Engineer: The target is the Plus3 domain of RNA polymerase-associated protein C651.09c from Schizosaccharomyces pombe.

Target sequence: SANLYDLNAIRLGRKHVAEYMYHPIFESTVTGCFVRVKIGERDGQGVYRLCQVKGILESRKPYRVDGVLTKVSLECFHGRSKRVFDVNVLSNEPFSDHDFQRWHHQMMEDKLSMPSKNFVQRKLNDLRDMSK

Starting nanobody, numbered sequentially along the chain: EVQLVESGGGLVQPGGSLRLSCAASGFEFSLSFMSWVRQAPGKGLEWIGRITFGGGTIYNPSLKSLVTISRDNSKNTLYLQMNSLRAEDTATYYCARGDLRSVGGSIYSYGGKVYWGQGTTVTVSS

Analyst: Every structure and outcome here comes from computational prediction of the complex and its interface, with nothing measured.

Engineer: What does p.Phe53Trp do in the binder's CDR2?

Analyst: Predicted affinity falls relative to the starting design, our baseline. Tryptophan enlarges the aromatic side chain, but neither version docks reliably, so contacts cannot explain the loss.

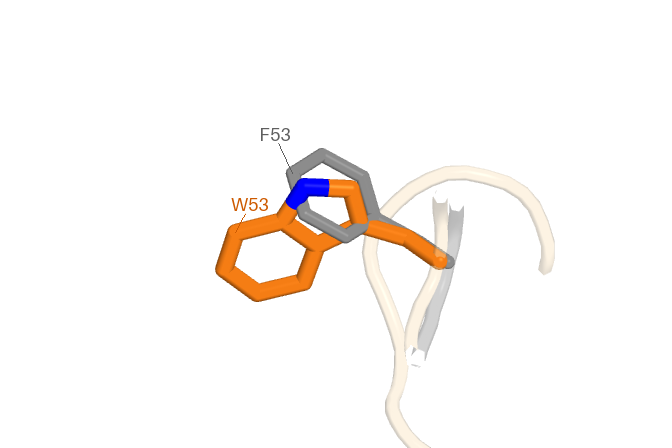
The p.Phe53Trp site, old binder overlaid on the new pose, with the old side chain gray, the new orange, and no target residues (otherwise blue) near enough to draw. Only one of the repeated predictions is pictured each time, with dashes for its possible hydrogen bonds; a bond that most other predictions lack is treated as absent in the text.

Engineer: And p.Gly54Asn, next door?

Analyst: It underperforms in silico. Replacing glycine restricts the backbone, though without a dependable pose for either design, the cause stays open.

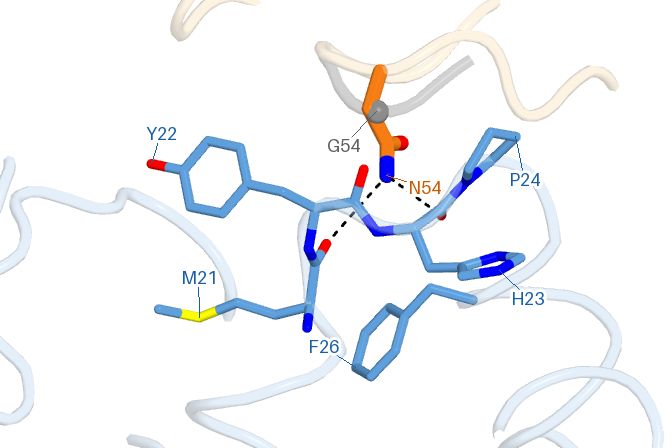
The p.Gly54Asn site with target Met21, Tyr22, His23, Pro24 and Phe26.

Engineer: What about p.Val103Ser in CDR3?

Analyst: Computed binding probably goes down. A hydrophobic branch gives way to a small hydroxyl, and the binder's placement remains uncertain.

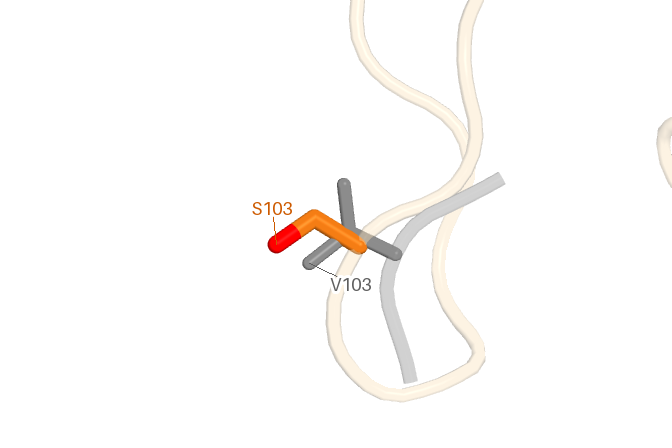
The p.Val103Ser site, with no target residue in drawing range.

Engineer: How does p.Phe33Tyr fare in CDR1?

Analyst: Predicted affinity falls. The ring gains only a hydroxyl, but there is no trustworthy complex to show what it meets.

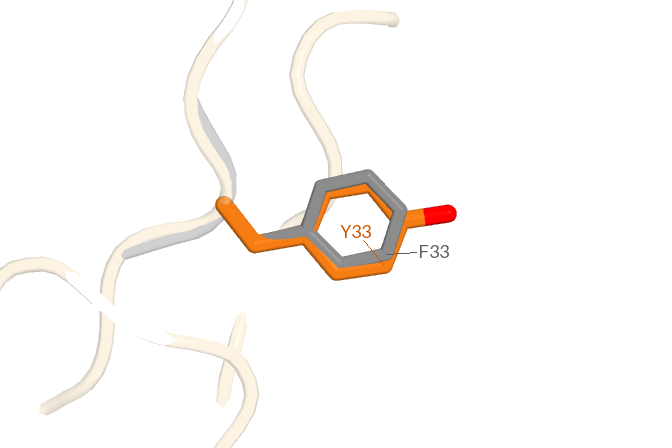
The p.Phe33Tyr site, old binder overlaid on the new pose, with no target residue nearby.

Engineer: And p.Gly98His in CDR3?

Analyst: Computed binding goes down. Histidine adds bulk without settling the docking, leaving no contacts to interpret. The starting design remains the baseline.

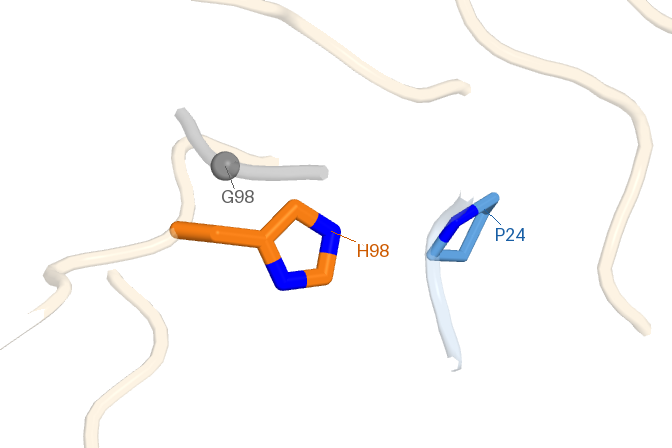
The p.Gly98His site, old binder overlaid on the new pose, with target Pro24.

Engineer: What happens with p.Gly111His, also in CDR3?

Analyst: Predicted affinity rises, and this becomes the baseline. A credible pose appears, with binder His111 hydrogen-bonding to the backbone of target Glu58 and Arg60 and resting against Ser59 and Arg60. A polar side chain may supply an anchor that glycine cannot.

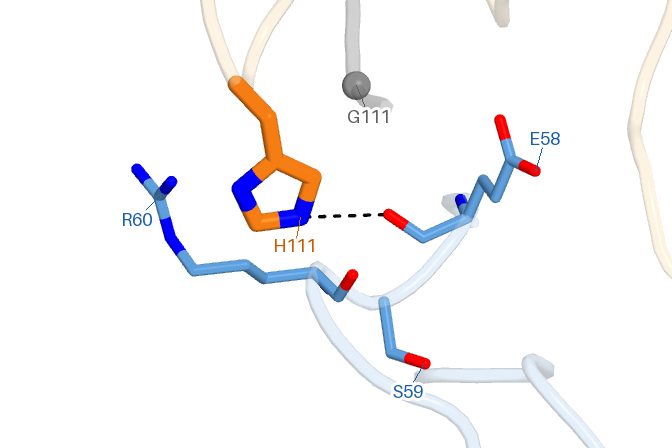
The p.Gly111His site with target Glu58, Ser59 and Arg60.

Engineer: On that baseline, what does nearby p.Ser109Asn do?

Analyst: Computed binding is about level, so serine stays. Neither polar side chain touches the target consistently. Elsewhere, binder Phe33 meets target Ile56 and binder Arg97 forms a salt bridge with target Glu58, while binder His111 loses its bond to that glutamate's backbone. These shifts may cancel.

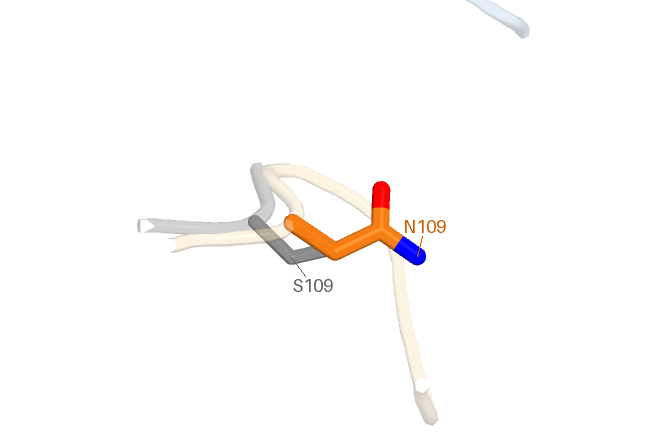
The p.Ser109Asn site, with no target residue close enough to show.

Engineer: And p.Tyr110Val in the same loop?

Analyst: Predicted affinity falls sharply. Binder Tyr110 lies against target Leu57 and Val84, whereas the valine design has no reliable pose. Lost hydrophobic contact could matter, or valine's branching near the backbone could disturb the loop; this round cannot separate them.

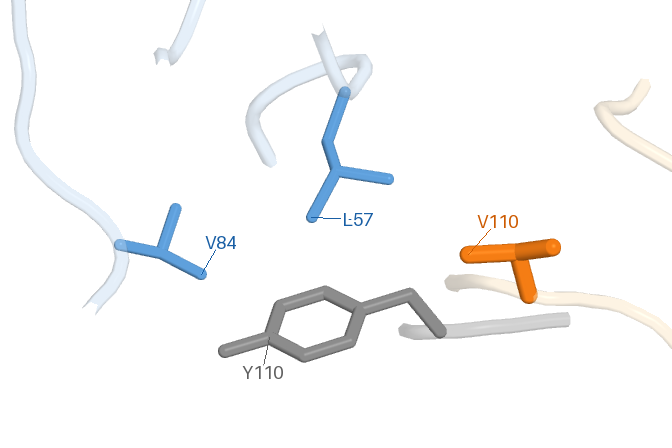
The p.Tyr110Val site with target Leu57 and Val84.

Engineer: What comes of p.Phe53Ile in CDR2?

Analyst: It outperforms the baseline in silico and is carried forward. Phenylalanine touches target Tyr22, Lys71 and Val72; isoleucine keeps Tyr22 and Val72. Binder Arg50 gains a hydrogen bond to the target's Ile56 backbone, binder Thr52 meets that same residue, and binder His111 bonds to the target's Ser59 backbone, although binder Tyr110 leaves target Val84. A more compact hydrophobe may let the neighbouring residues seat better.

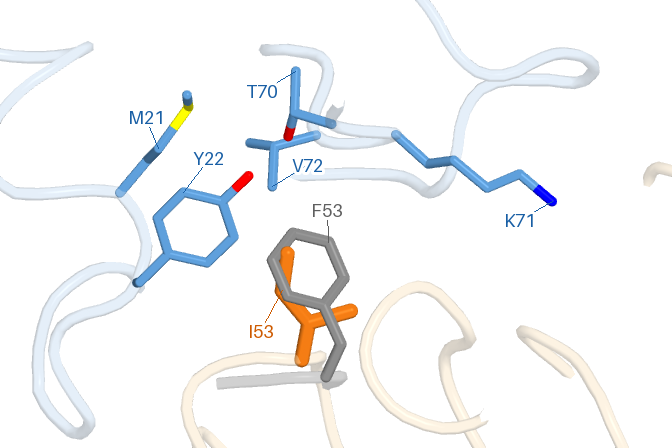
The p.Phe53Ile site with target Met21, Tyr22, Thr70, Lys71 and Val72.

Engineer: How about p.Thr52Ile beside it?

Analyst: Predicted affinity hardly moves, so it is not kept. Threonine rests on target Ile56, while isoleucine only grazes Phe26 and Glu27. Binder Leu31, Phe33 and Ile53 gain contact with target Pro62, Ile56 and Thr70, respectively, but binder Asp99 loses its packing against target Glu58, suggesting an even trade.

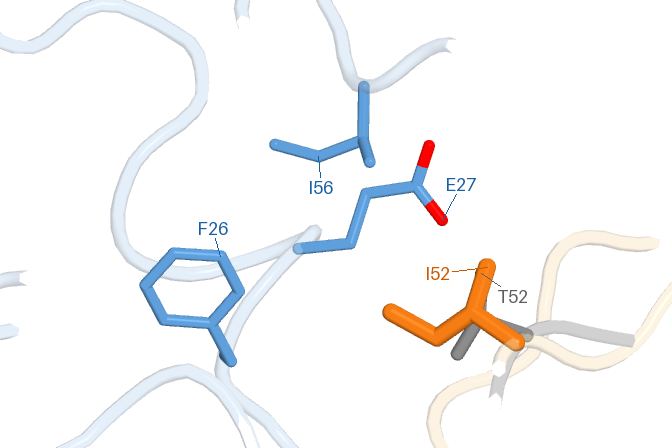
The p.Thr52Ile site with target Phe26, Glu27 and Ile56.

Engineer: What does p.Leu31Glu do in CDR1?

Analyst: Computed binding goes down steeply. Binder Leu31 sits against target Leu69, and with glutamate the docking becomes uncertain. A carboxylate is costly to strip of water, so it plausibly suits this hydrophobic spot poorly.

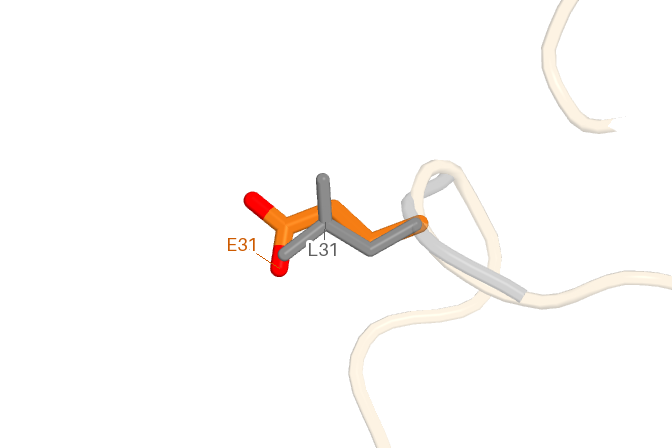
The p.Leu31Glu site, old binder overlaid on the new pose, with no target residue in range.

Engineer: And p.Gly98Arg in CDR3?

Analyst: It underperforms badly in silico. Binder Gly98 just brushes target Glu58, and arginine leaves no convincing pose. Since histidine also lost ground here, the loop may need glycine's small size or flexibility.

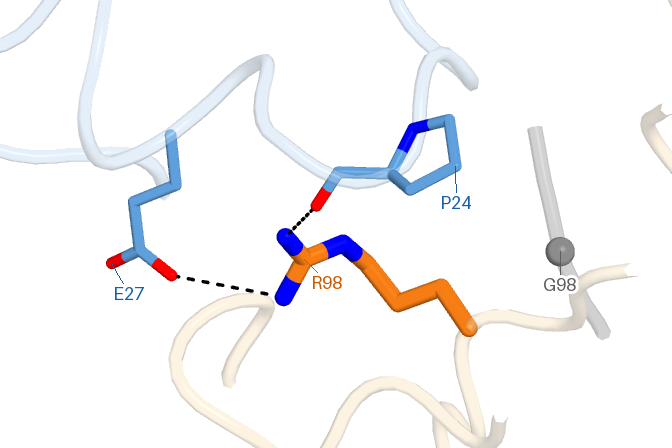
The p.Gly98Arg site, old binder overlaid on the new pose, with target Pro24 and Glu27.

Engineer: What about p.Thr52Ser in CDR2?

Analyst: Computed binding goes up, giving a new baseline. Threonine leans on target Ile56, whereas serine only skims it and Glu27, and binder Phe33 now reaches Ile56. Removing a methyl may make room for that ring. However, isoleucine at binder position 52 brings the same ring contact without benefit, so that explanation is incomplete.

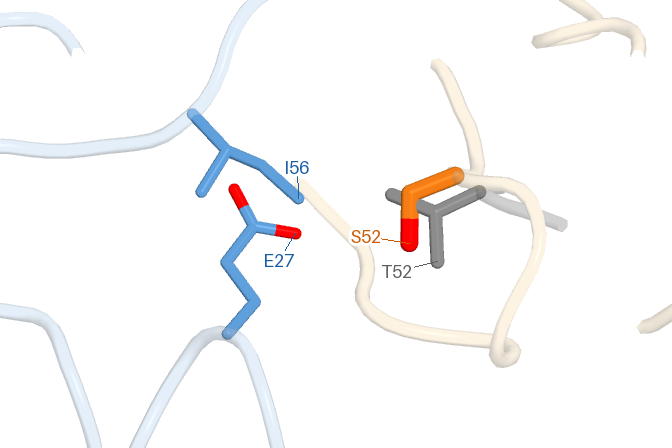
The p.Thr52Ser site with target Glu27 and Ile56.

Engineer: How does p.Phe33Tyr in CDR1 fare on this baseline?

Analyst: Predicted affinity falls a long way. Binder Phe33 lies across target Ile56, Leu57 and Glu58, and its backbone hydrogen-bonds to Glu58. With tyrosine, the pose is no longer dependable. The hydroxyl may crowd this strand or be buried without a partner, which would also fit the earlier loss.

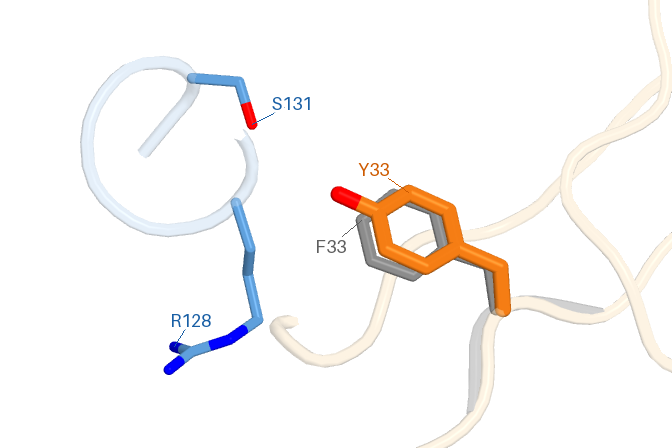
The p.Phe33Tyr site, old binder overlaid on the new pose, with target Arg128 and Ser131.

Engineer: And p.Tyr110Gly in CDR3?

Analyst: Computed binding is essentially unchanged, and tyrosine stays. Glycine gives up the contact with target Leu57, while binder Ile58 picks up target Glu27. The ring thus looks dispensable here. Valine's earlier loss may reflect its branched shape more than missing contact, though the baselines differ.

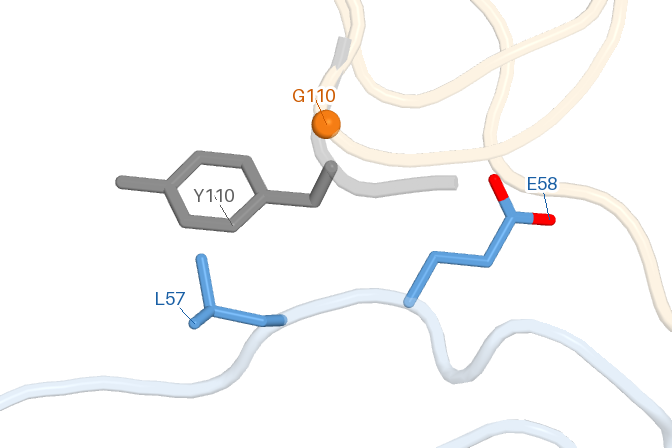
The p.Tyr110Gly site with target Leu57 and Glu58.

Engineer: What follows from p.Leu31Asn in CDR1?

Analyst: It underperforms by a wide margin in silico. Leucine nestles against target Leu69 and Thr70, while the asparagine design cannot be placed reliably. Asparagine is neutral and similar in size, so together with glutamate it points to a need for hydrophobicity.

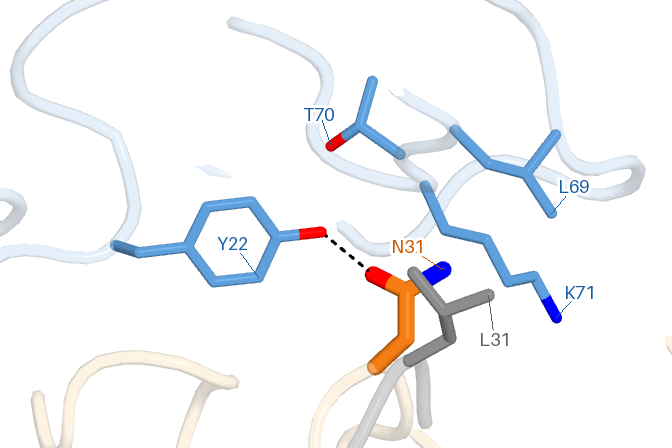
The p.Leu31Asn site with target Tyr22, Leu69, Thr70 and Lys71.

Engineer: How about p.His111Glu in CDR3?

Analyst: Predicted affinity rises, and glutamate joins the baseline. Histidine hydrogen-bonds to target Glu58 and touches both it and Arg60. Glutamate instead forms a salt bridge with target Lys71, which apparently outweighs sitting near the negative Glu58. Binder Arg97 also loses an unfavourable approach to that lysine. Meanwhile, the binder's Ser30 backbone bonds to target Tyr22, and binder Phe33 and Ile53 reach target Val72 and Met21, respectively.

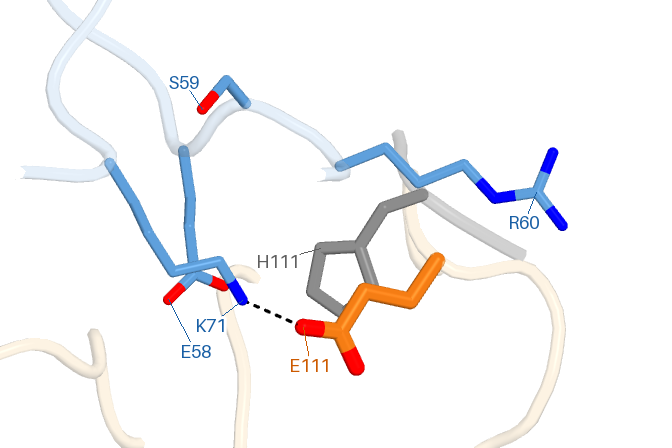
The p.His111Glu site with target Glu58, Ser59, Arg60 and Lys71.

Engineer: What does p.Ile53Val do in CDR2?

Analyst: Computed binding goes down, so isoleucine stays. Valine keeps target Tyr22 but loses Met21 and Val72, suggesting it is too short to span the patch. Binder Ser30 also loses its backbone bond, and binder Arg97 pairs with target Glu58 while approaching the like-charged Lys71.

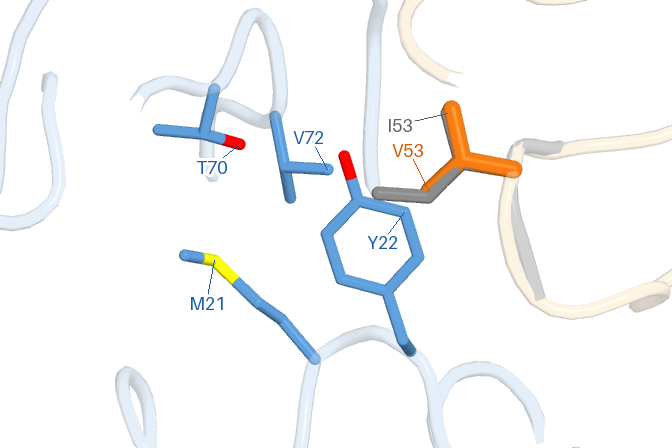
The p.Ile53Val site with target Met21, Tyr22, Thr70 and Val72.

Engineer: And p.Ser30Tyr in CDR1?

Analyst: It roughly ties the baseline in silico and is not adopted. A backbone hydrogen bond to target Tyr22 is exchanged for packing against it. Binder Leu31 gains target Thr70 and Lys71, and binder Arg97 forms a salt bridge with target Glu58, but binder Ile53 loses target Met21. Gains and losses seem to balance.

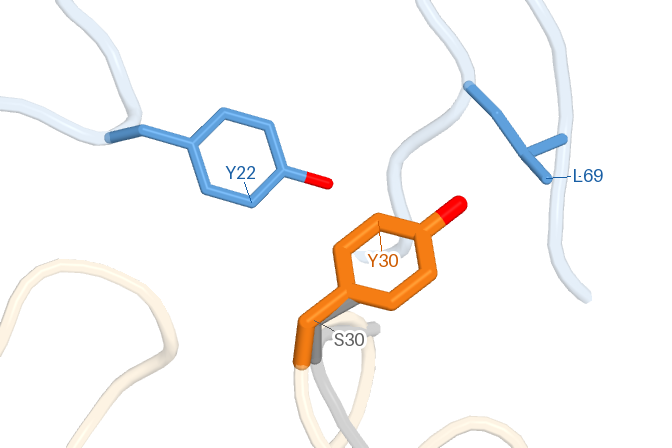
The p.Ser30Tyr site with target Tyr22 and Leu69.

Engineer: Which design is best overall?

Analyst: The one carrying p.Thr52Ser + p.Phe53Ile + p.Gly111Glu, with position 111 reached through histidine. Its predicted affinity is far above the start's, and its interface is confidently modelled.

Its sequence: EVQLVESGGGLVQPGGSLRLSCAASGFEFSLSFMSWVRQAPGKGLEWIGRISIGGGTIYNPSLKSLVTISRDNSKNTLYLQMNSLRAEDTATYYCARGDLRSVGGSIYSYEGKVYWGQGTTVTVSS

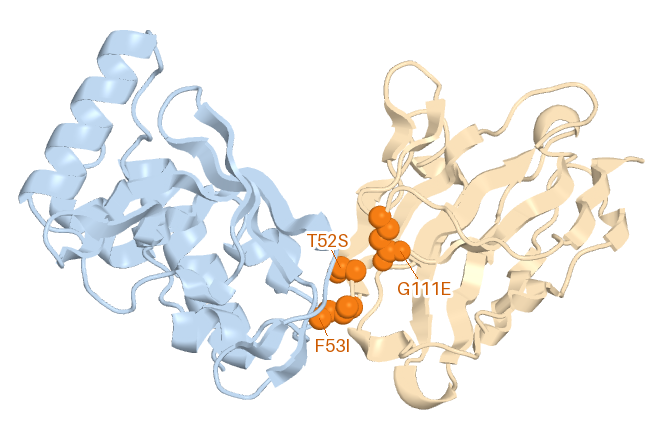
The whole complex, target pale blue and binder pale orange, with side chains that differ from the start as orange spheres.

Engineer: What does this target want from a binder?

Analyst: The predictions favor hydrophobic side chains of carefully matched size. Binder Phe33 covers the target's Ile56 to Glu58 strand and Val72, binder Leu31 meets target Leu69, and binder Ile53 spans target Met21, Tyr22 and Val72, with a small serine preferred beside it at 52.

Polar contacts complete the modelled interface. Binder Glu111 pairs with target Lys71, and binder Arg50 with target Glu27. Binder Arg50, Asp99 and Arg101 hydrogen-bond to the target strand's backbone, though no substitution tests them.

In the binder, the predictions argue against polar residues at 31, tyrosine at 33, aromatics or the shorter valine at 53, bulk at 98 and valine at 110. Positions 30 and 109 appear more tolerant, each on the evidence of a single substitution.